The binder covers a patch of strands and loops on a biotin-requiring enzyme from Bacillaceae, or possibly on one domain of it. The patch is partly hydrophobic, with polar and charged side chains among the greasy ones. All the structures and outcomes here come from computation, and none has been measured.

Target sequence: MSSYRTVQSEYQGKVEKVFVNRGGFVHEWEPLFSIKTAHGSVKKVEISSCGIVEKVNVRTGDIVVADMTLAILKEDQLPSGSD

Starting binder, a 74-residue miniprotein: SEEESEDEERNRRLYLYFKNVIKKYMQGEDEEEVKFAVESFKDLSKEEQDAVIKKFKEQGAEDDLEILLKLVNA

Two binder helices face the target. The first lies against the target's Ile63, Val65 and Met68, while the second reaches its Gly13, Lys14 and the loop around Ala38. Every mutation is in the binder, and each design is built on and compared with the best design so far.

## Design 1: positions 6 and 40

Once glutamate 6 to threonine and serine 40 to glutamate are in the sequence, predicted affinity is lower. Glu6 had a salt bridge to the target's Lys55 and a hydrogen bond to its Asn57, and Ser40 sat against its Ile63. The variant cannot be placed reliably, but losing an ion pair and putting charge beside an isoleucine are both plausible costs.

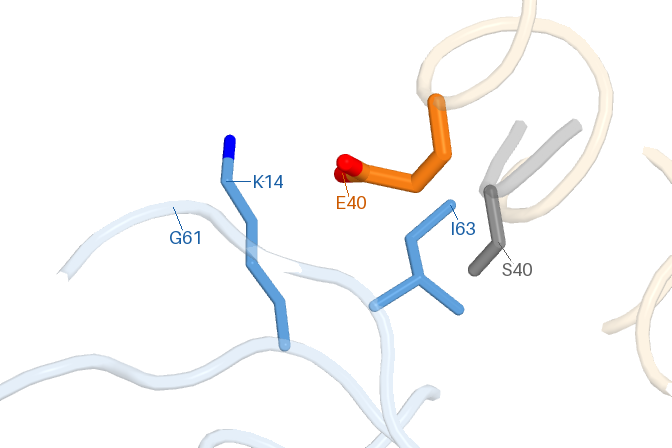
Serine 40 to glutamate near the target's Lys14 and Ile63, with the old side chain gray, the new one orange and target residues blue. In every panel, a dashed line is a polar contact in that particular model; the text goes by what most predictions agree on, which may be fewer bonds.

## Design 2: positions 2, 6 and 33

Bearing glutamate 2 to tryptophan, glutamate 6 to histidine and glutamate 33 to isoleucine, the binder is predicted to bind less strongly. Its position becomes uncertain. Glu2 had no lasting contact and Glu33 only grazed the target's Gln12, so suspicion falls on the loss of Glu6's charge.

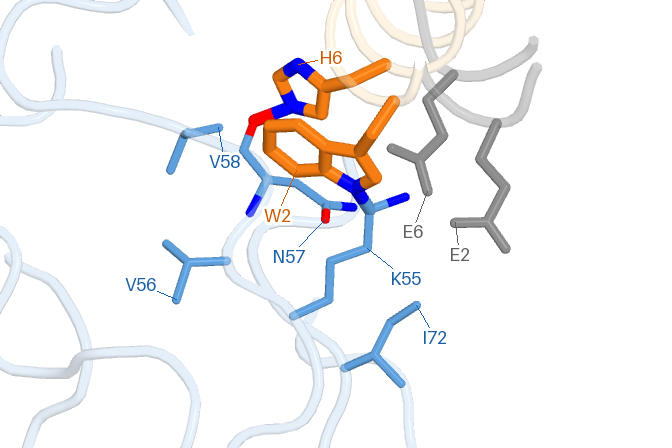
Glutamate 6 to histidine and glutamate 2 to tryptophan, with the target's Lys55 and Asn57.

## Design 3: positions 10, 32 and 39

All told, the variant with arginine 10 to tryptophan, glutamate 32 to glycine and glutamate 39 to phenylalanine binds more weakly in the model. No trustworthy pose emerges. Arg10 hydrogen-bonded to the backbone of the target's Ile63, and Glu32 to its His39. Tryptophan may not reproduce the first bond, and glycine has no side chain for the second.

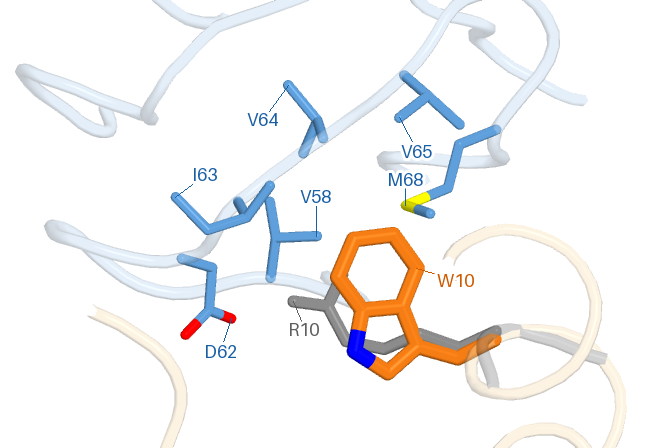
Arginine 10 to tryptophan, laid onto the earlier pose, near the target's Ile63 and Met68.

## Design 4: positions 36, 39 and 43

With phenylalanine 36 to lysine, glutamate 39 to asparagine and aspartate 43 to tyrosine in place, expected affinity falls. Phe36 lay against the target's Gly13, Thr37 and Ala38, and Asp43 paired with its Lys14. The new arrangement is unresolved, but giving up both a flat ring and a salt bridge could explain the drop.

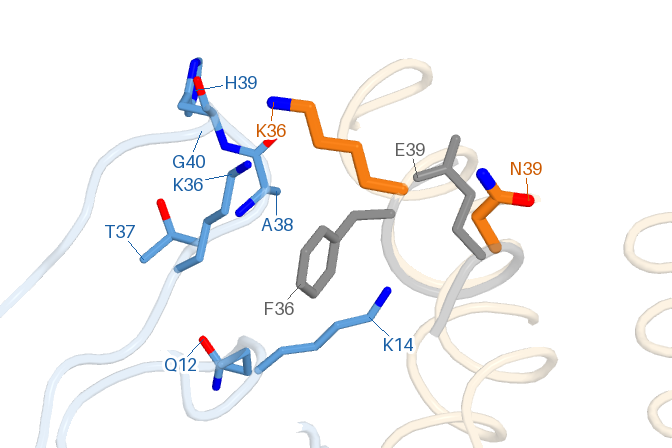
Phenylalanine 36 to lysine and glutamate 39 to asparagine, laid onto the earlier pose, near the target's Thr37 and Ala38.

## Design 5: positions 36 and 44

Carrying phenylalanine 36 to leucine and leucine 44 to glycine, the binder is modelled to bind less strongly. Again it finds no dependable placement. Leucine offers less surface than the ring did, and glycine removes the side chain that touched the target's Ile63, so either mutation may thin the packing.

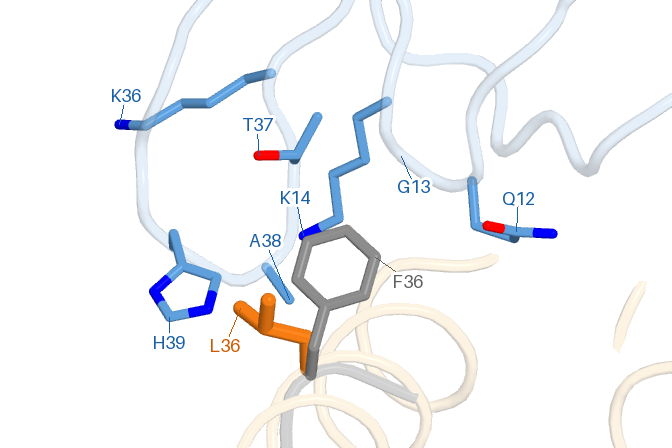
Phenylalanine 36 to leucine, laid onto the earlier pose, beside the target's Gly13, Thr37 and Ala38.

## Design 6: positions 13 and 32

The variant with arginine 13 to glutamine and glutamate 32 to methionine is predicted to bind about as well as the start, which remains the best design so far. Gln13 keeps the target's Met68 but loses its Asp67. Met32 still rests on the target's His39, without the hydrogen bond. Neither lost contact appears essential.

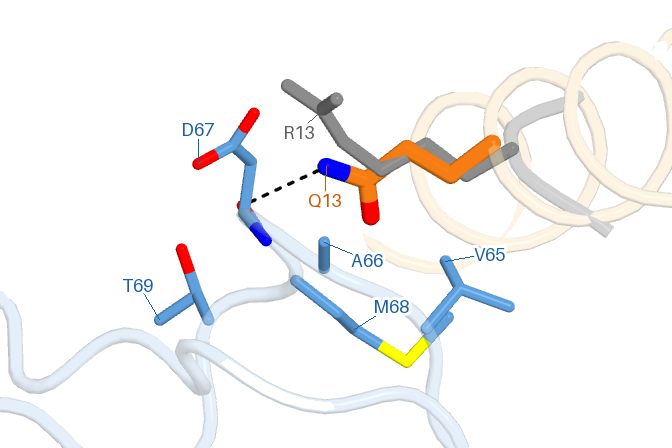
Arginine 13 to glutamine, with the target's Asp67 and Met68.

## Design 7: positions 13 and 40

Once arginine 13 to tyrosine and serine 40 to leucine are in the sequence, predicted affinity is much higher. Tyr13 meets the target's Asp67 and Met68 as arginine did, now with an aromatic ring well suited to methionine. Leu40 keeps serine's contact with the target's Ile63 and also reaches its Gly13.

Better hydrophobic packing is the likely reason, though the credit cannot be divided. Both mutations carry forward in the new best design so far.

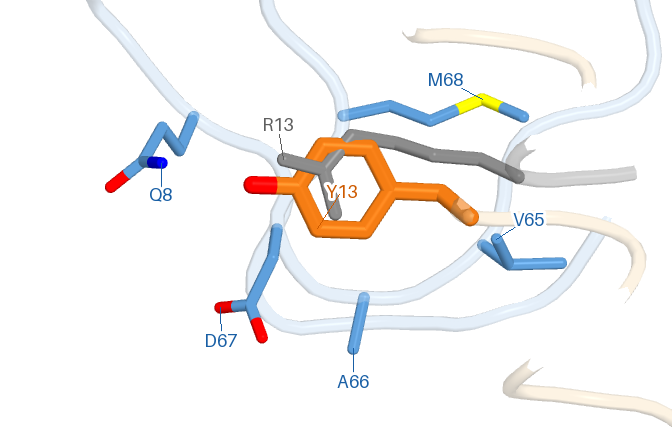
Arginine 13 to tyrosine, with the target's Val65, Asp67 and Met68.

## Design 8: positions 10, 40 and 43

Bearing arginine 10 to tryptophan, leucine 40 to tyrosine and aspartate 43 to glutamate, the binder is expected to bind far less strongly. There is no reliable pose to inspect. Bulky rings replace side chains that both sat by the target's Ile63, so crowding is a reasonable guess.

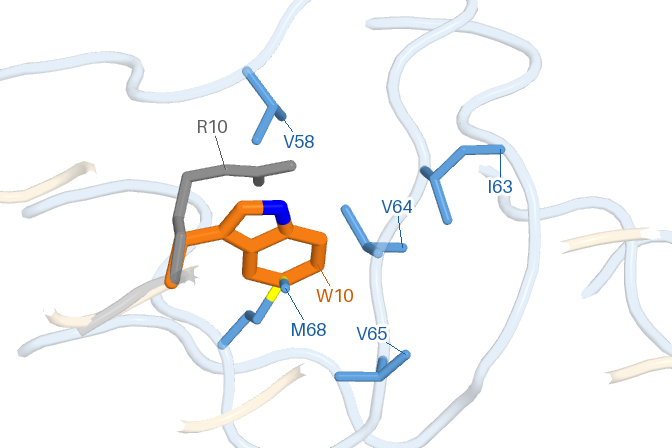
Arginine 10 to tryptophan, laid onto the earlier pose, near the target's Ile63, Val65 and Met68.

## Design 9: positions 6 and 36

Overall, the variant with glutamate 6 to tyrosine and phenylalanine 36 to isoleucine has far weaker computed binding. Tyr6 leans on the target's Asn57, but the hydrogen bond there and the salt bridge to its Lys55 are gone. Where Phe36 spanned the target's Gln12, Gly13, Thr37 and Ala38, Ile36 reaches only Ala38. Both helices lose contacts.

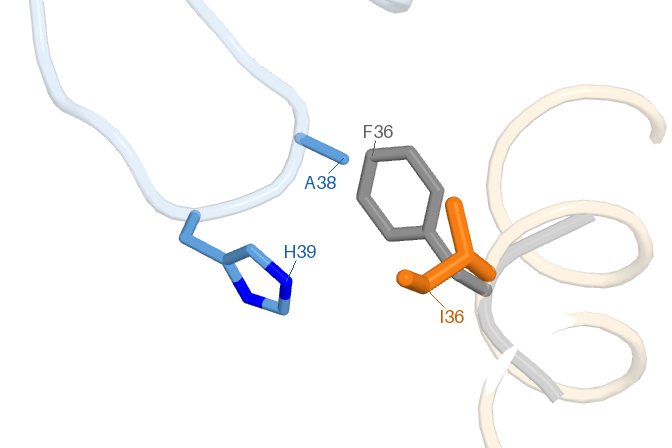
Phenylalanine 36 to isoleucine, with the old binder laid onto the new pose, beside the target's Ala38 and His39.

## Design 10: positions 17 and 43

With tyrosine 17 to phenylalanine and aspartate 43 to tyrosine in place, predicted affinity drops. Phe17 sits against the target's Gln12 and Val65 just as tyrosine did. Tyr43 still touches the target's Ile63 but cannot form a salt bridge with its Lys14, which makes that mutation the likelier cause.

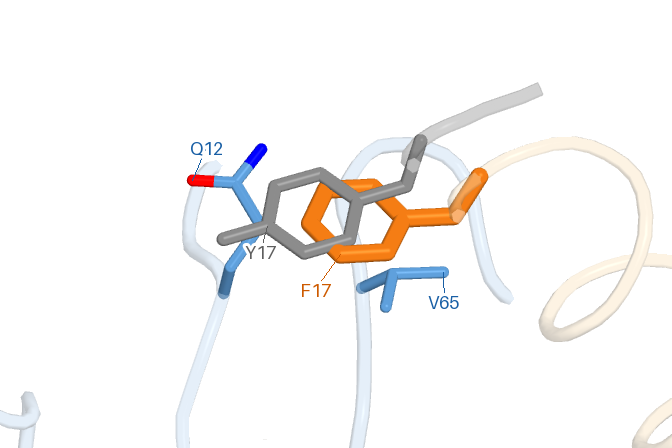
Tyrosine 17 to phenylalanine, with the target's Gln12 and Val65.

## Design 11: positions 36 and 43

Carrying phenylalanine 36 to isoleucine and aspartate 43 to asparagine, the binder is modelled to bind far less strongly. Ile36 again holds only the target's Ala38. Neutral Asn43 loses the salt bridge to the target's Lys14, and the binder's Glu6 loses its hydrogen bond. The large drop shared with design 9 suggests that isoleucine is a poor substitute for the ring.

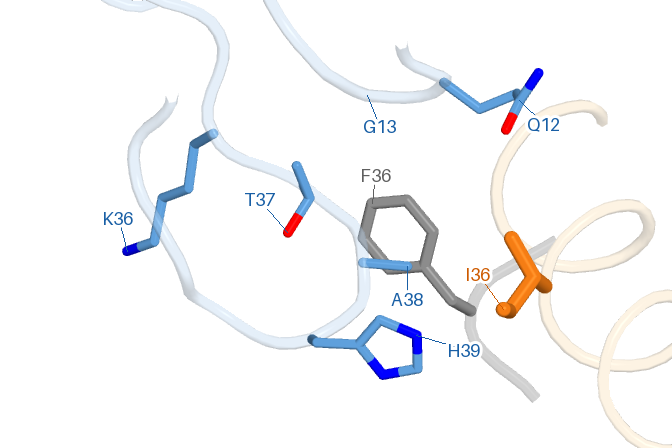
Phenylalanine 36 to isoleucine, with the target's Gln12, Gly13, Thr37 and Ala38.

## Design 12: positions 10, 36 and 43

All told, the variant with arginine 10 to methionine, phenylalanine 36 to glutamine and aspartate 43 to valine is predicted to bind much more weakly. It has no settled position on the target. The mutations remove a hydrogen-bond donor, the aromatic ring and a salt-bridging charge together, so none can be singled out.

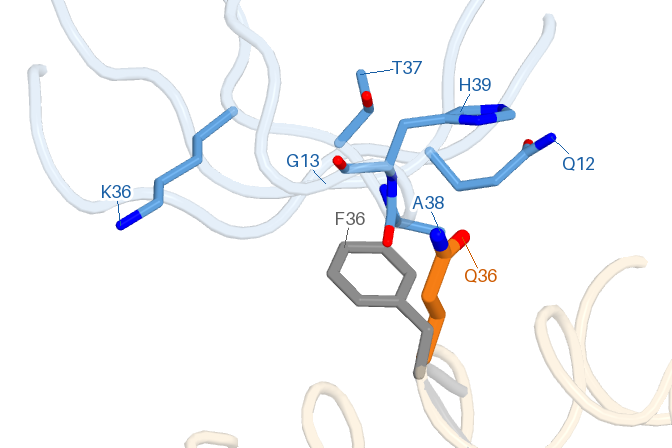
Phenylalanine 36 to glutamine, laid onto the earlier pose, near the target's Gly13, Thr37 and Ala38.

## Design 13: positions 9, 14 and 17

Once glutamate 9 to arginine, leucine 14 to alanine and tyrosine 17 to phenylalanine are in the sequence, expected affinity is higher. The binder shifts. Arg9 hydrogen-bonds to the backbone of the target's Asn57, where Glu9 bonded to its Thr69. Ala14 touches the target's Ile63, whereas leucine touched its Val65 and Met68. Phe17 keeps the target's Gln12 and trades Val65 for Ile63.

The binder's Glu6 lets go of the target's Lys55 and Asn57. Its Arg10 leaves the target's Met68 and forms a salt bridge with Asp62, although this brings it near the like charge of Arg59. The smaller alanine may let the helix settle differently, but no design tests it alone. All three mutations carry forward in the new best design so far.

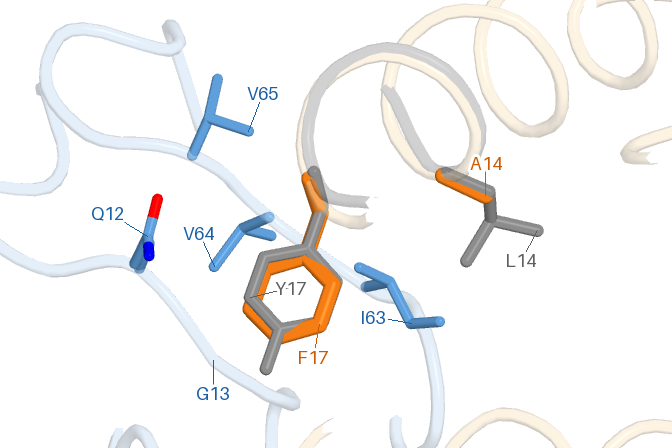
Tyrosine 17 to phenylalanine and leucine 14 to alanine, with the old binder laid onto the new pose, near the target's Gln12, Ile63 and Val65.

## Design 14: positions 30, 32 and 44

Bearing aspartate 30 to asparagine, glutamate 32 to aspartate and leucine 44 to valine, the binder has essentially unchanged predicted strength. Asn30 loses the hydrogen bond to the target's His39, but Asp32 makes one, perhaps compensating. Val44, like leucine, only brushes the target's Ile63. These mutations are not kept.

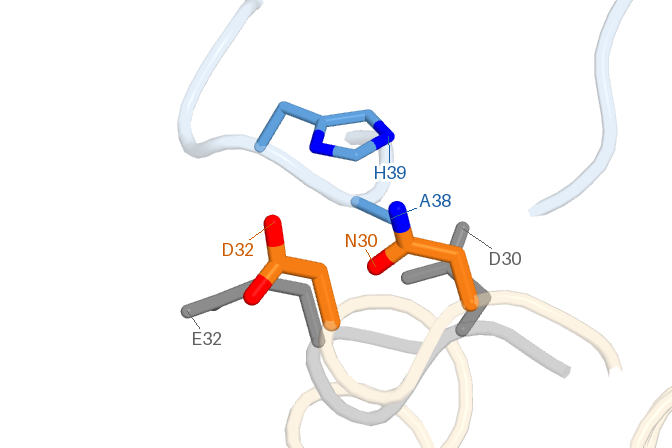
Glutamate 32 to aspartate and aspartate 30 to asparagine, with the target's Ala38 and His39.

## Design 15: positions 10, 13 and 43

The variant with arginine 10 to histidine, tyrosine 13 to proline and aspartate 43 to methionine binds far more weakly in the model. Its placement is unclear. Histidine is a poor replacement in the salt bridge to the target's Asp62. Proline removes the ring that covered the target's Val65 and Met68, and may distort the helix. Asp43 had little contact left to lose.

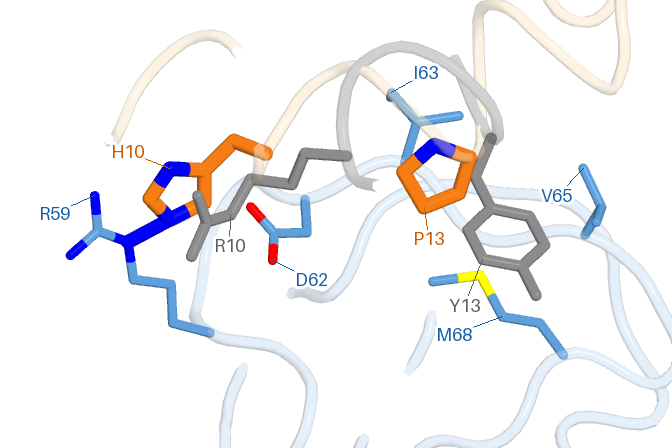
Arginine 10 to histidine and tyrosine 13 to proline, with the target's Asp62, Val65 and Met68.

## Design 16: positions 33, 36 and 40

With glutamate 33 to lysine, phenylalanine 36 to alanine and leucine 40 to phenylalanine in place, computed affinity is much lower. No convincing pose forms. Glu33 had hydrogen-bonded to the target's Gln12, and Leu40 fitted against its Lys14 and Ile63. Alanine leaves most of Phe36's space empty, and a ring one turn along apparently cannot make up for the other changes.

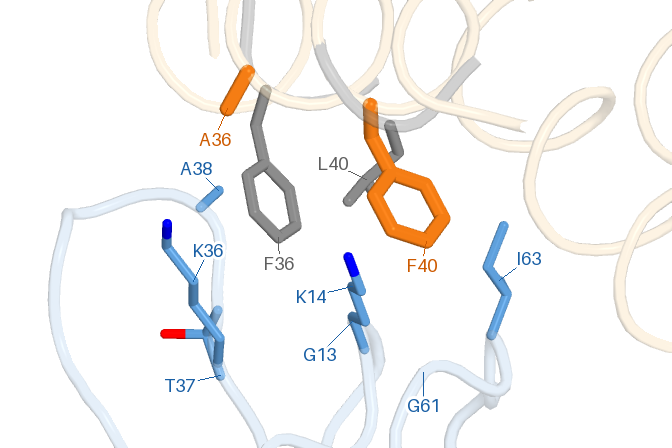
Leucine 40 to phenylalanine and phenylalanine 36 to alanine, laid onto the earlier pose, near the target's Lys14, Ala38 and Ile63.

## Design 17: positions 13 and 36

Carrying tyrosine 13 to arginine and phenylalanine 36 to leucine, the binder is predicted to bind far less strongly. Arg13 keeps the target's Met68 and gains a hydrogen bond to its Asn57 backbone, but loses its Val65. Leu36 holds the target's Thr37 and Ala38 while losing Gly13 and Lys36. The new bond seems not to repay the loss of both rings.

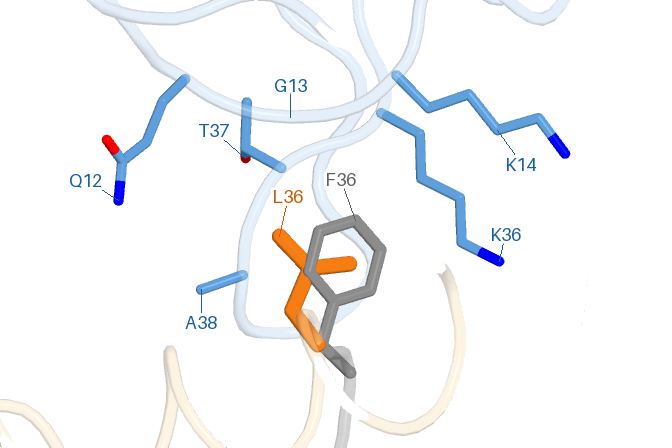
Phenylalanine 36 to leucine, with the target's Gly13, Lys36, Thr37 and Ala38.

## What this target wants

The best overall is design 13, with Arg9, Tyr13, Ala14, Phe17 and Leu40. It is predicted to bind far more strongly than the start, through a confidently modelled interface.

Final sequence: SEEESEDERRNRYAYLFFKNVIKKYMQGEDEEEVKFAVELFKDLSKEEQDAVIKKFKEQGAEDDLEILLKLVNA

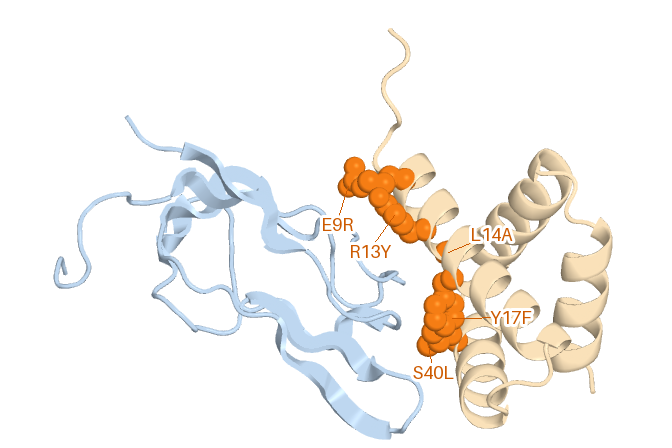
The whole final complex, with the target pale blue, the binder pale orange and side chains that differ from the start as orange spheres.

The predictions favor a hydrophobic center around the target's Ile63, supplied by the binder's Ala14, Phe17, Phe18 and Leu40, with Tyr13 covering the target's Val65 and Met68. They also favor phenylalanine at binder position 36, lying across the target's Gly13 and Lys36 to Ala38. Every design replacing it fares worse, though always alongside other mutations.

Around that center, the favored design uses polar partners. The binder's Glu6 pairs with the target's Arg59, and its Arg10 with the target's Asp62. Its Arg9, Asp30 and Glu33 hydrogen-bond to the target's Asn57 backbone, His39 and Gln12, respectively. Binder positions 30, 32 and 44 appear to tolerate modest changes.

The predictions argue against giving up the ring at binder position 36, replacing Arg10 or Glu6, putting proline at 13, or placing a charge or an aromatic ring at 40. Each warning rests on designs with several mutations at once.